# Designing a minibinder for a BON domain-containing protein

A histidine stands out near the start of an alanine-rich helix in the target, a BON domain-containing protein from a Planctomycetaceae bacterium. A 94-residue minibinder faces this helix and the nearby loops with its second and third helices.

Target sequence: MTQGLQMESAPRLSSHEQQAIQAASEAVLSSNSHLLNEPVFCSFRDGIIILTGRVRSFYKKQIAQTIVAEIAGVQQVVNQIEVDGSH

Starting binder: NEEEIERLEEEIRELMREIMRLFRRIRRLFPPGSLLARIVRLAMRAFMELVREYEEGERDEEELRRYISALKKFIRALRRALAALEAERAERQQ

Folding the sequences together gives this model.
């Protein structure tokens, strides 16, 4: 409880801390059964996650969005995943 | 066929052991309650769910190779996280 009452809601993170968060978030994405073998990547900077890559359906794009949006401390998700549903 | 399936299953077990070793090393590098601690906990939960799916799944060669690919991606991501955390620790000690 008290840890969440700091003066700022999102304290500044070092470059290495942001890299660790980015890598851990990619681990979460890579283990989801709906995203196995889909090339999905993320970057994290100052509370913002940018999702990139290519998936085979809009459903998979939304799964990736939902996973990272639920991470405590993520303030915004920019979903740039391309849906390759063409034949 | 059965020999290849057993080989793939042994590889999966090796990859799972490596993941557990990586989690143990990573866990020592951040305080409890941090944003990173929460994300690592989610990664561990995701890994355990993948393990459960594997244990309940078919012993089909194609599916086993899918699990191996996912586990290798997971390991690469954890290794990047570990490297970043080790770099952060080294900077703080300067």
């Amino acid at each position: 409880m008290t840890q969440g009452l700091q003066m700022e809601s999102a304290p500044r993170l070092s470059s290495h801390e942001q890299q660790a968060i980015q890598a851990a978030s990619e681990a979460v994405l890579s283990s989801n059964s709906h995203l196995l073998n889909e090339p999905v990547f993320c970057s994290f900077r100052d509370g913002i996650i940018i999702l990139t890559g290519r998936v085979r359906s809009f459903y998979k794009k939304q799964i990736a969005q939902t996973i990272v949006a639920e991470i405590a401390g993520v303030q915004q998700v920019v979903n740039q995943i391309e849906v390759d549903g063409s034949h | 066929n059965e020999e290849e399936i057993e080989r793939l299953e042994e590889e999966i077990r090796e990859l799972m052991r490596e993941i557990m070793r990586l989690f143990r090393r990573i866990r020592r590098l951040f305080p409890p309650g941090s944003l990173l601690a929460r994300i690592v906990r989610l990664a561990m939960r995701a890994f355990m769910e993948l393990v459960r799916e594997y244990e309940e799944g078919e012993r089909d060669e194609e599916e086993l190779r899918r699990y191996i690919s996912a586990l290798k991606k997971f390991i690469r991501a954890l290794r990047r996280a570990l490297a970043a955390l080790e770099a952060e620790r080294a900077e703080r000690q300067q």

Every structure and binding effect described here is computed, and none is measured. Each round makes one or more replacements in the reference, meaning the best binder so far, and compares the result with it.

## Round 1: Ser69→Tyr

Q: Is Ser69→Tyr a favourable change for binding the target?

A: It is predicted to be neutral. Ser69, on the binder's third helix, hydrogen-bonds to target Asn37, whereas tyrosine rests against that residue. Binder Tyr67 gains contact with target Leu36, while binder Leu42 loses target Ile71. These exchanges may roughly cancel, and the starting design remains the reference.

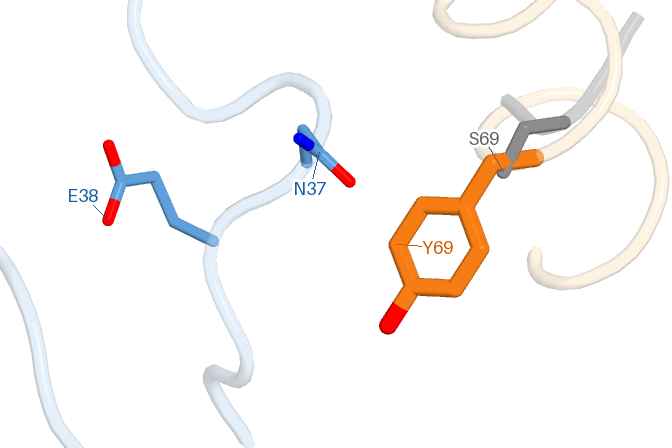
Ser69→Tyr near target Asn37 and Glu38, with the old side chain gray, the new one orange and target residues blue. Dashes in these pictures mark polar contacts in a single prediction; a bond that most other predictions lack is treated as absent in the text.

## Round 2: Leu42→Gln

Q: Is Leu42→Gln neutral as far as binding goes?

A: No, it is predicted to be beneficial. Leu42, on the binder's second helix, lies against target Ile71. Glutamine keeps that contact and adds hydrogen bonds to the backbone of target Glu70 and Ala72. Its amide probably helps by pairing with polar groups that leucine cannot satisfy. This design becomes the reference.

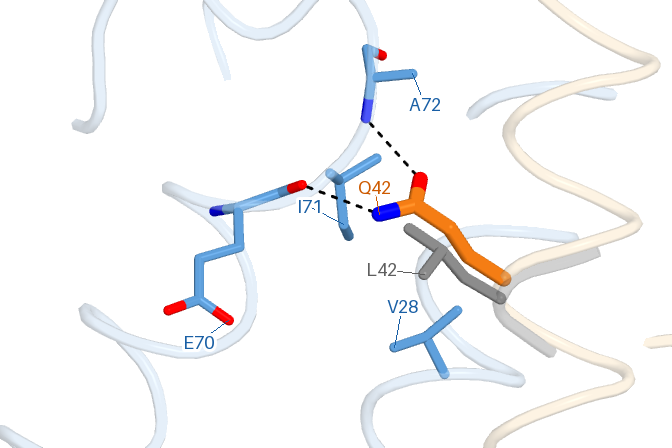
Leu42→Gln with target Val28, Glu70, Ile71 and Ala72.

## Round 3: Leu36→Phe/Glu53→Ser/Ser69→Glu

Q: Does Leu36→Phe/Glu53→Ser/Ser69→Glu weaken the interaction?

A: No, the modelled interaction is essentially unaffected. On the second helix, Phe36 keeps leucine's contacts with target Ala20 and Ile21 and also reaches Ala24. Ser53 gives up a faint contact with target Ser33, and Glu69 loses the hydrogen bond to target Asn37. Binder Lys73 also loses its bond to the backbone of target Glu38. Extra packing may offset these losses, or they may matter little. The reference stays.

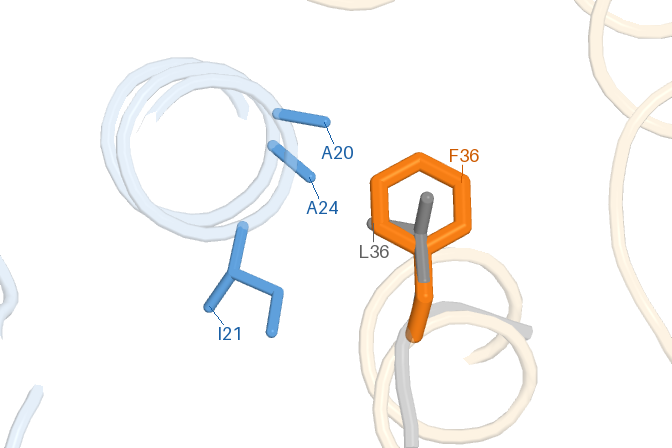
Leu36→Phe with target Ala20, Ile21 and Ala24.

## Round 4: Ala43→Leu

Q: Relative to the reference, would Ala43→Leu raise or lower binding?

A: It is expected to lower it sharply. Ala43, on the second helix, only grazes target Ala24, Ala27 and Val28, while leucine presses against Ala24. Binder Lys73 gains target Ser30, but binder Leu35 loses target Ile21 and Gly73, and binder Leu36 loses target Ala20. With the rest of the binder unchanged, the added bulk seems to lever neighbouring contacts apart. The reference keeps alanine.

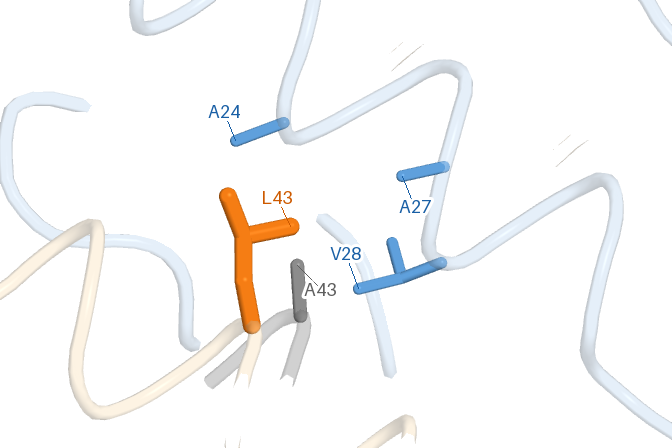
Ala43→Leu with target Ala24, Ala27 and Val28.

## Round 5: Phe47→Trp/Leu50→Ser/Phe74→Met

Q: Does the Phe47→Trp/Leu50→Ser/Phe74→Met version have improved binding?

A: No, predicted binding declines steeply. Binder Leu50 on the second helix and Phe74 on the third both cover target Ser31, and Phe74 also meets target Ala27. Ser50 has no lasting contact, Met74 only skims the surface, and position 47 stays marginal. Binder Lys73, Glu88 and Glu91 lose contacts too. Thinner hydrophobic packing is a plausible cause, though no single replacement can be blamed. None is kept.

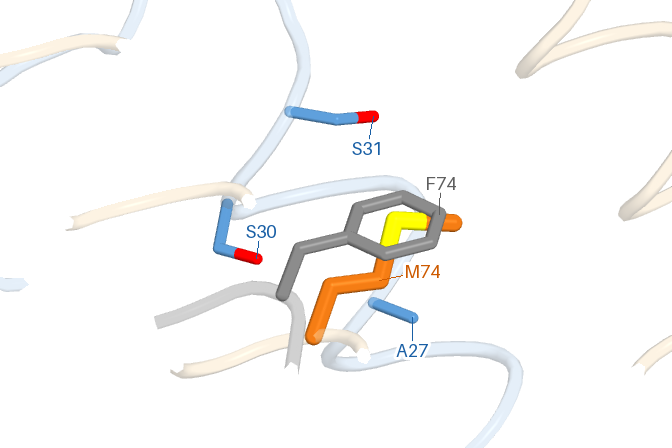
Phe74→Met with target Ala27, Ser30 and Ser31.

## Round 6: Ala84→Gly

Q: How does Ala84→Gly affect recognition of the target?

A: Recognition is predicted to suffer. The methyl group of Ala84, on the third helix, sits against target Gln19 and Ala20, whereas glycine merely brushes target His16. Binder Glu91 loses its packing against that histidine, and the Lys73 hydrogen bond goes. Glycine probably both leaves a gap and loosens the helix, so alanine stays.

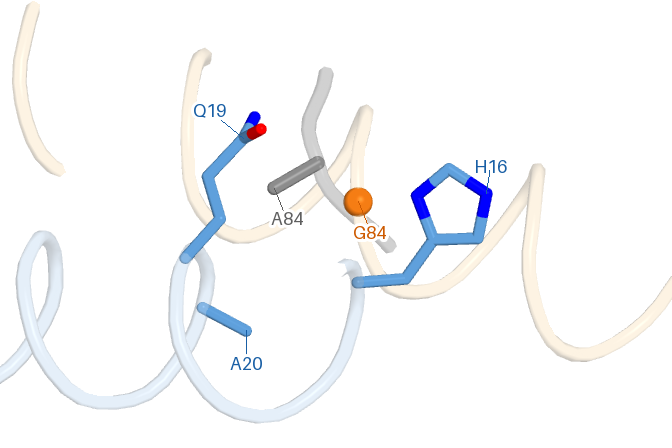
Ala84→Gly with target His16, Gln19 and Ala20.

## Round 7: Leu78→Arg

Q: Would Leu78→Arg be favourable for binding?

A: No, it is predicted to be strongly unfavourable. Leu78, on the third helix, has only slight contact with target Ala27. The variant cannot be placed reliably on the target, so its contacts are unknown. A long, charged side chain may disturb hydrophobic packing within the binder or at the interface. Leucine is retained.

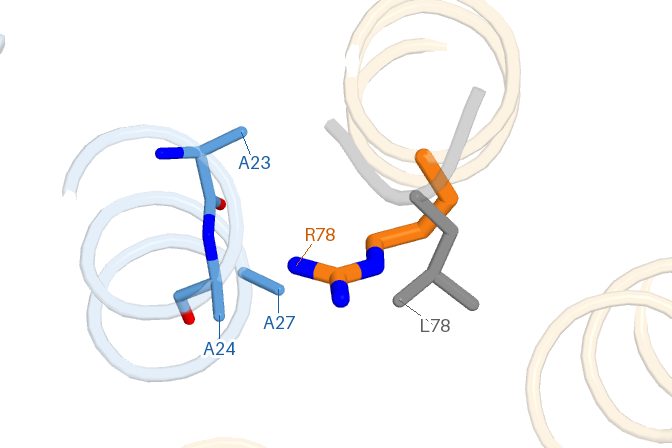
Leu78→Arg laid onto the reference pose, with target Ala23, Ala24 and Ala27.

## Round 8: Glu53→Gly/Arg66→Ala/Ala81→Val

Q: Is Glu53→Gly/Arg66→Ala/Ala81→Val a neutral change?

A: Yes, its computed effect is neutral. Gly53 drops a weak contact with target Ser33. On the third helix, Ala66 settles against target Leu36, which arginine only brushed. Val81 fits against target Ala23 and Ala24, where alanine scarcely reached. The closer packing brings no clear net gain, and the reference stands.

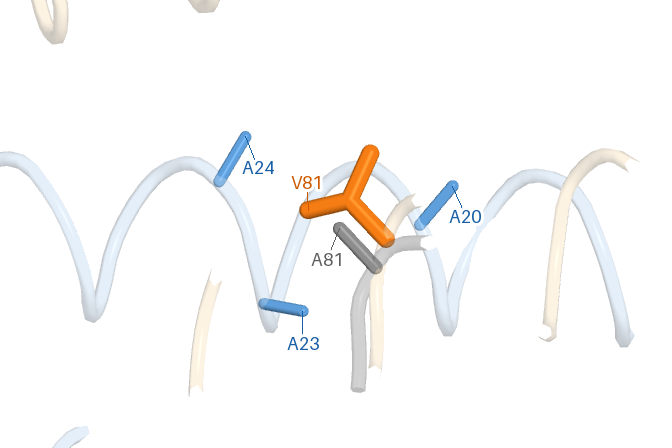
Ala81→Val with target Ala20, Ala23 and Ala24.

## Round 9: Ser69→Met/Ala81→Glu/Ala84→Tyr

Q: Is the interaction weakened by Ser69→Met/Ala81→Glu/Ala84→Tyr?

A: Yes, it is predicted to weaken greatly. In the reference, binder Ser69 bonds to target Asn37, and binder Ala81 and Ala84 face the target helix around Ala20. The variant yields no trustworthy arrangement to compare. A charge and a bulky ring may fit poorly against that alanine-rich surface, but their effects cannot be separated. The set is dropped.

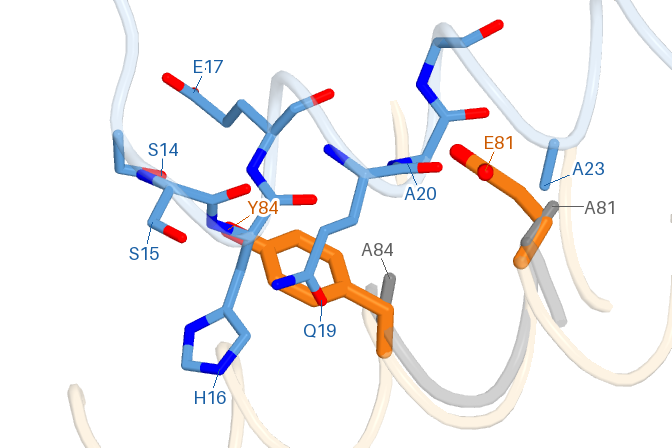
Ala84→Tyr and Ala81→Glu laid onto the reference pose, with target residues including His16, Gln19, Ala20 and Ala23.

## Round 10: Ala46→Val

Q: Should Ala46→Val be expected to raise or lower binding?

A: Lower it, according to the prediction. At this second-helix position, alanine and valine alike make only glancing contact with target Val28 and Ser31. Binder Lys73 loses its bond to target Glu38, but that also happens in round 3 without a net penalty. The contacts do not explain the decline. Alanine stays.

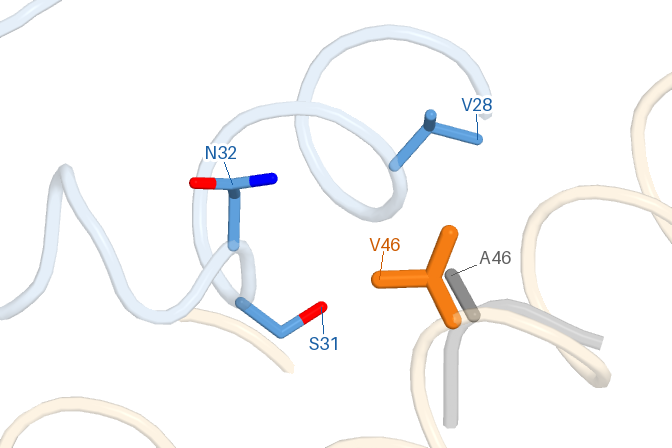
Ala46→Val with target Val28, Ser31 and Asn32.

## Round 11: Leu36→Tyr

Q: Compared with the reference, does the Leu36→Tyr version bind better?

A: No, computed binding is far poorer. Binder Tyr36 meets target Ala20 and Ile21 just as leucine does, so the contacts offer no explanation. Phenylalanine is tolerated here in round 3, albeit alongside other replacements, which hints that the trouble is tyrosine's hydroxyl in nonpolar surroundings. Leucine is kept.

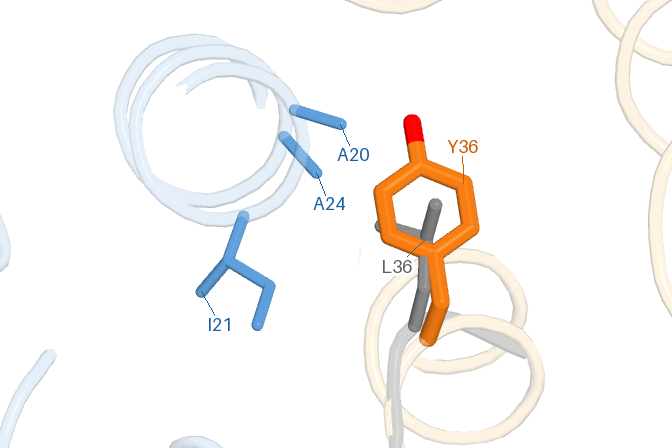
Leu36→Tyr with target Ala20, Ile21 and Ala24.

## Round 12: Gln42→Ser

Q: What does Gln42→Ser do to recognition of the target?

A: Modelled recognition suffers badly. Serine loses glutamine's hydrogen bonds to the backbone of target Glu70 and Ala72, and hardly reaches Val28 and Ile71. Binder Ala46 gains contact with target Val28, while the Lys73 bond disappears. Polarity alone seems insufficient at position 42 without the length to reach the target loop. Glutamine remains.

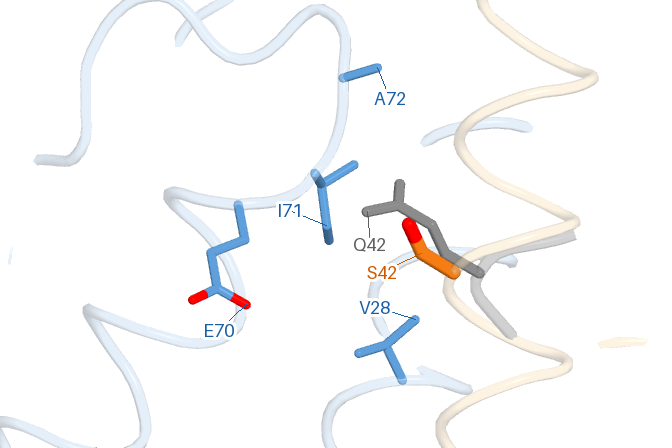
Gln42→Ser with target Val28, Glu70, Ile71 and Ala72.

## Round 13: Leu36→Ile/Glu53→Trp/Lys73→Arg

Q: Is Leu36→Ile/Glu53→Trp/Lys73→Arg favourable for binding?

A: It is predicted to be neither favourable nor harmful. Ile36 preserves the hydrophobic contact with target Ala20 and Ile21, and Arg73, on the third helix, preserves the bond to the backbone of target Glu38. Both are conservative changes. Trp53 lies more fully against target Ser33 than glutamate does, with no evident benefit. The reference is unchanged.

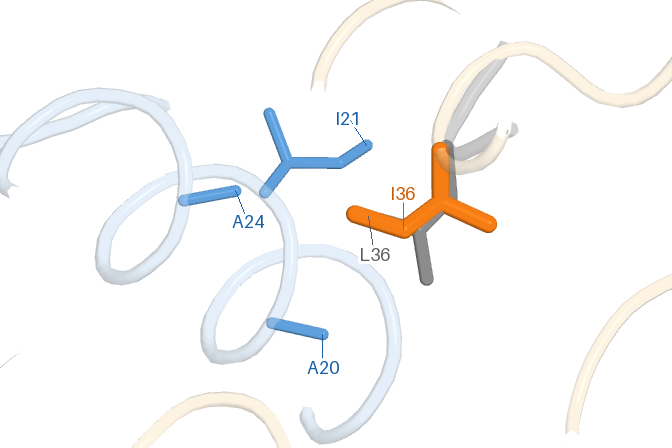
Leu36→Ile with target Ala20, Ile21 and Ala24.

## Round 14: Leu35→Lys/Arg66→Asn/Arg92→Ala

Q: As far as binding goes, is Leu35→Lys/Arg66→Asn/Arg92→Ala neutral?

A: No, it is predicted to be highly detrimental. In the reference, Leu35 on the second helix nestles against target Ile21, Ala72 and Gly73. On the third, Arg66 grazes target Leu36 and Asn37, and Arg92 forms a salt bridge with target Glu17. The variant's placement is too uncertain to interpret. Putting a charge in the nonpolar patch or removing the salt bridge could each contribute. None of these replacements is carried forward.

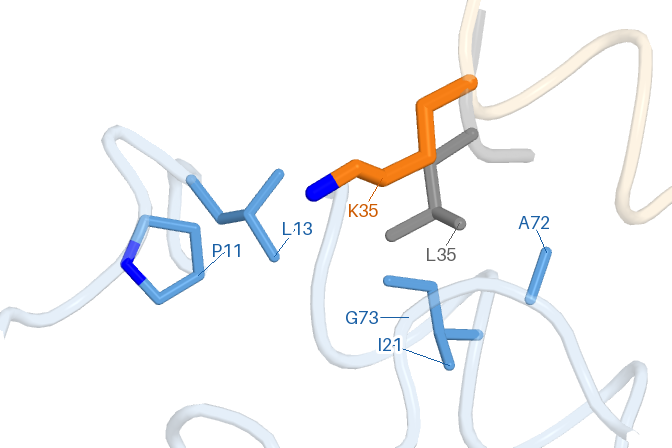
Leu35→Lys with target Pro11, Leu13, Ile21, Ala72 and Gly73.

## Round 15: Ala43→Leu/Arg80→Lys/Ala81→Val

Q: Does Ala43→Leu/Arg80→Lys/Ala81→Val weaken the interaction?

A: No, the predicted interaction tightens, and the binder shifts on the target. On the third helix, Lys80 trades arginine's salt bridge with target Glu26 for a hydrogen bond to target Gln19 and packing along Gln19, Ala20 and Ala23. Leu43 meets target Ala24, while Val81 only skims target Ala20. Binder Ala77 and Ala84 gain target Ala23 and His16 respectively, although binder Leu35 loses target Gly73 and binder Leu36 loses target Ala20 and Ile21.

Ala43→Leu alone is strongly unfavourable in the round 4 prediction, so its companions may allow a position that accommodates the leucine. The gain belongs to the combination, which becomes the reference.

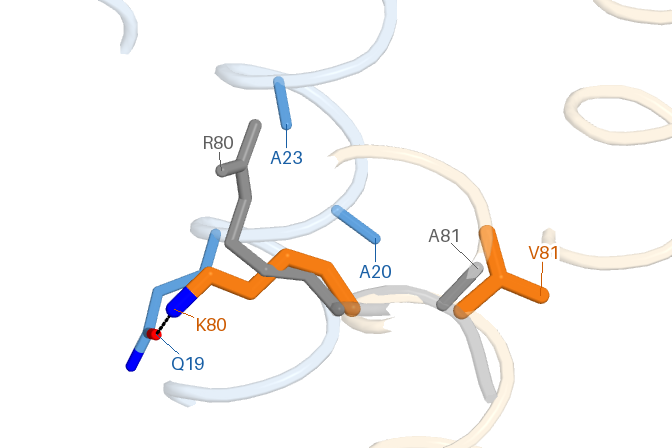
Arg80→Lys and Ala81→Val with target Gln19, Ala20 and Ala23, the old binder laid onto the new pose.

## Round 16: Met44→Ala/Leu50→Gln/Arg66→Ala

Q: Relative to the new reference, would Met44→Ala/Leu50→Gln/Arg66→Ala raise or lower binding?

A: It is expected to lower it greatly. Neither residue at binder position 44 holds a target contact, and Gln50 still meets target Ser31. Arg66 now hydrogen-bonds to target Asn37, which alanine exchanges for contact with target Leu36. Binder Lys80 moves from target Gln19 to Glu26, and binder Ala77 and Ala84 lose their newly gained contacts. The previous shift seems partly undone, though the cause is not isolated. The reference stays.

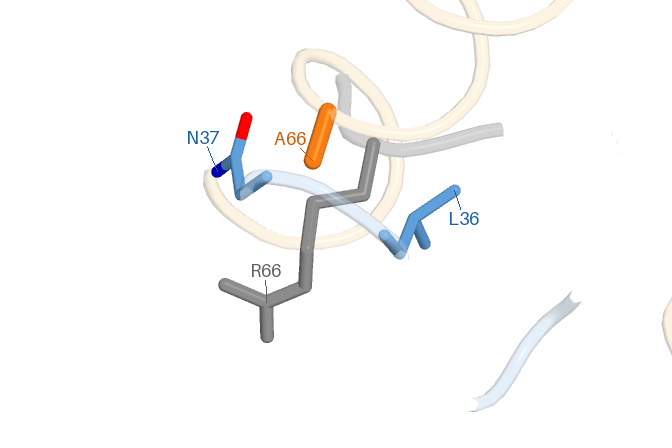
Arg66→Ala with target Leu36 and Asn37, the old binder laid onto the new pose.

## The resulting design

The best design comes from round 15 and carries Leu42→Gln/Ala43→Leu/Arg80→Lys/Ala81→Val. Its predicted binding is far better than that of the starting binder.

Final sequence: NEEEIERLEEEIRELMREIMRLFRRIRRLFPPGSLLARIVRQLMRAFMELVREYEEGERDEEELRRYISALKKFIRALRKVLAALEAERAERQQ

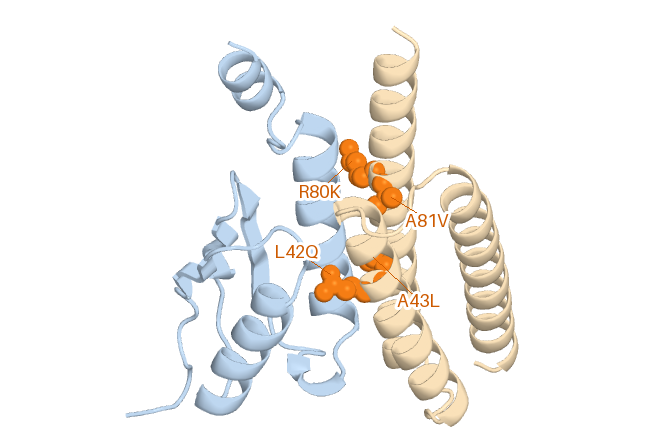
The whole final complex, with the target pale blue, the binder pale orange and side chains that differ from the start as orange spheres.

## What this target wants from a binder

The predictions favour a largely nonpolar face along the target's alanine-rich helix, bordered by long polar side chains. The clearest preference is for glutamine at binder position 42, which reaches the backbone of target Glu70 and Ala72. Binder Leu35 and Ile39 provide hydrophobic cover around target Ala72, as binder Leu50 and Phe74 do around target Ser31, while binder alanines 77, 84 and 87 sit close against the helix. Leu43, Lys80 and Val81 are favoured as a set. Along the border, binder Lys80, Arg76 and Arg66 pair with target Gln19, Glu26 and Asn37 respectively, and binder position 53 appears permissive.

The predictions argue against serine at binder position 42, tyrosine at 36, valine at 46, arginine at 78, glycine at 84 and leucine at 43 on its own. Less certainly, because the evidence comes from combined replacements, they also discourage charges at 35 and 81, polar residues at 50 and a large ring at 84.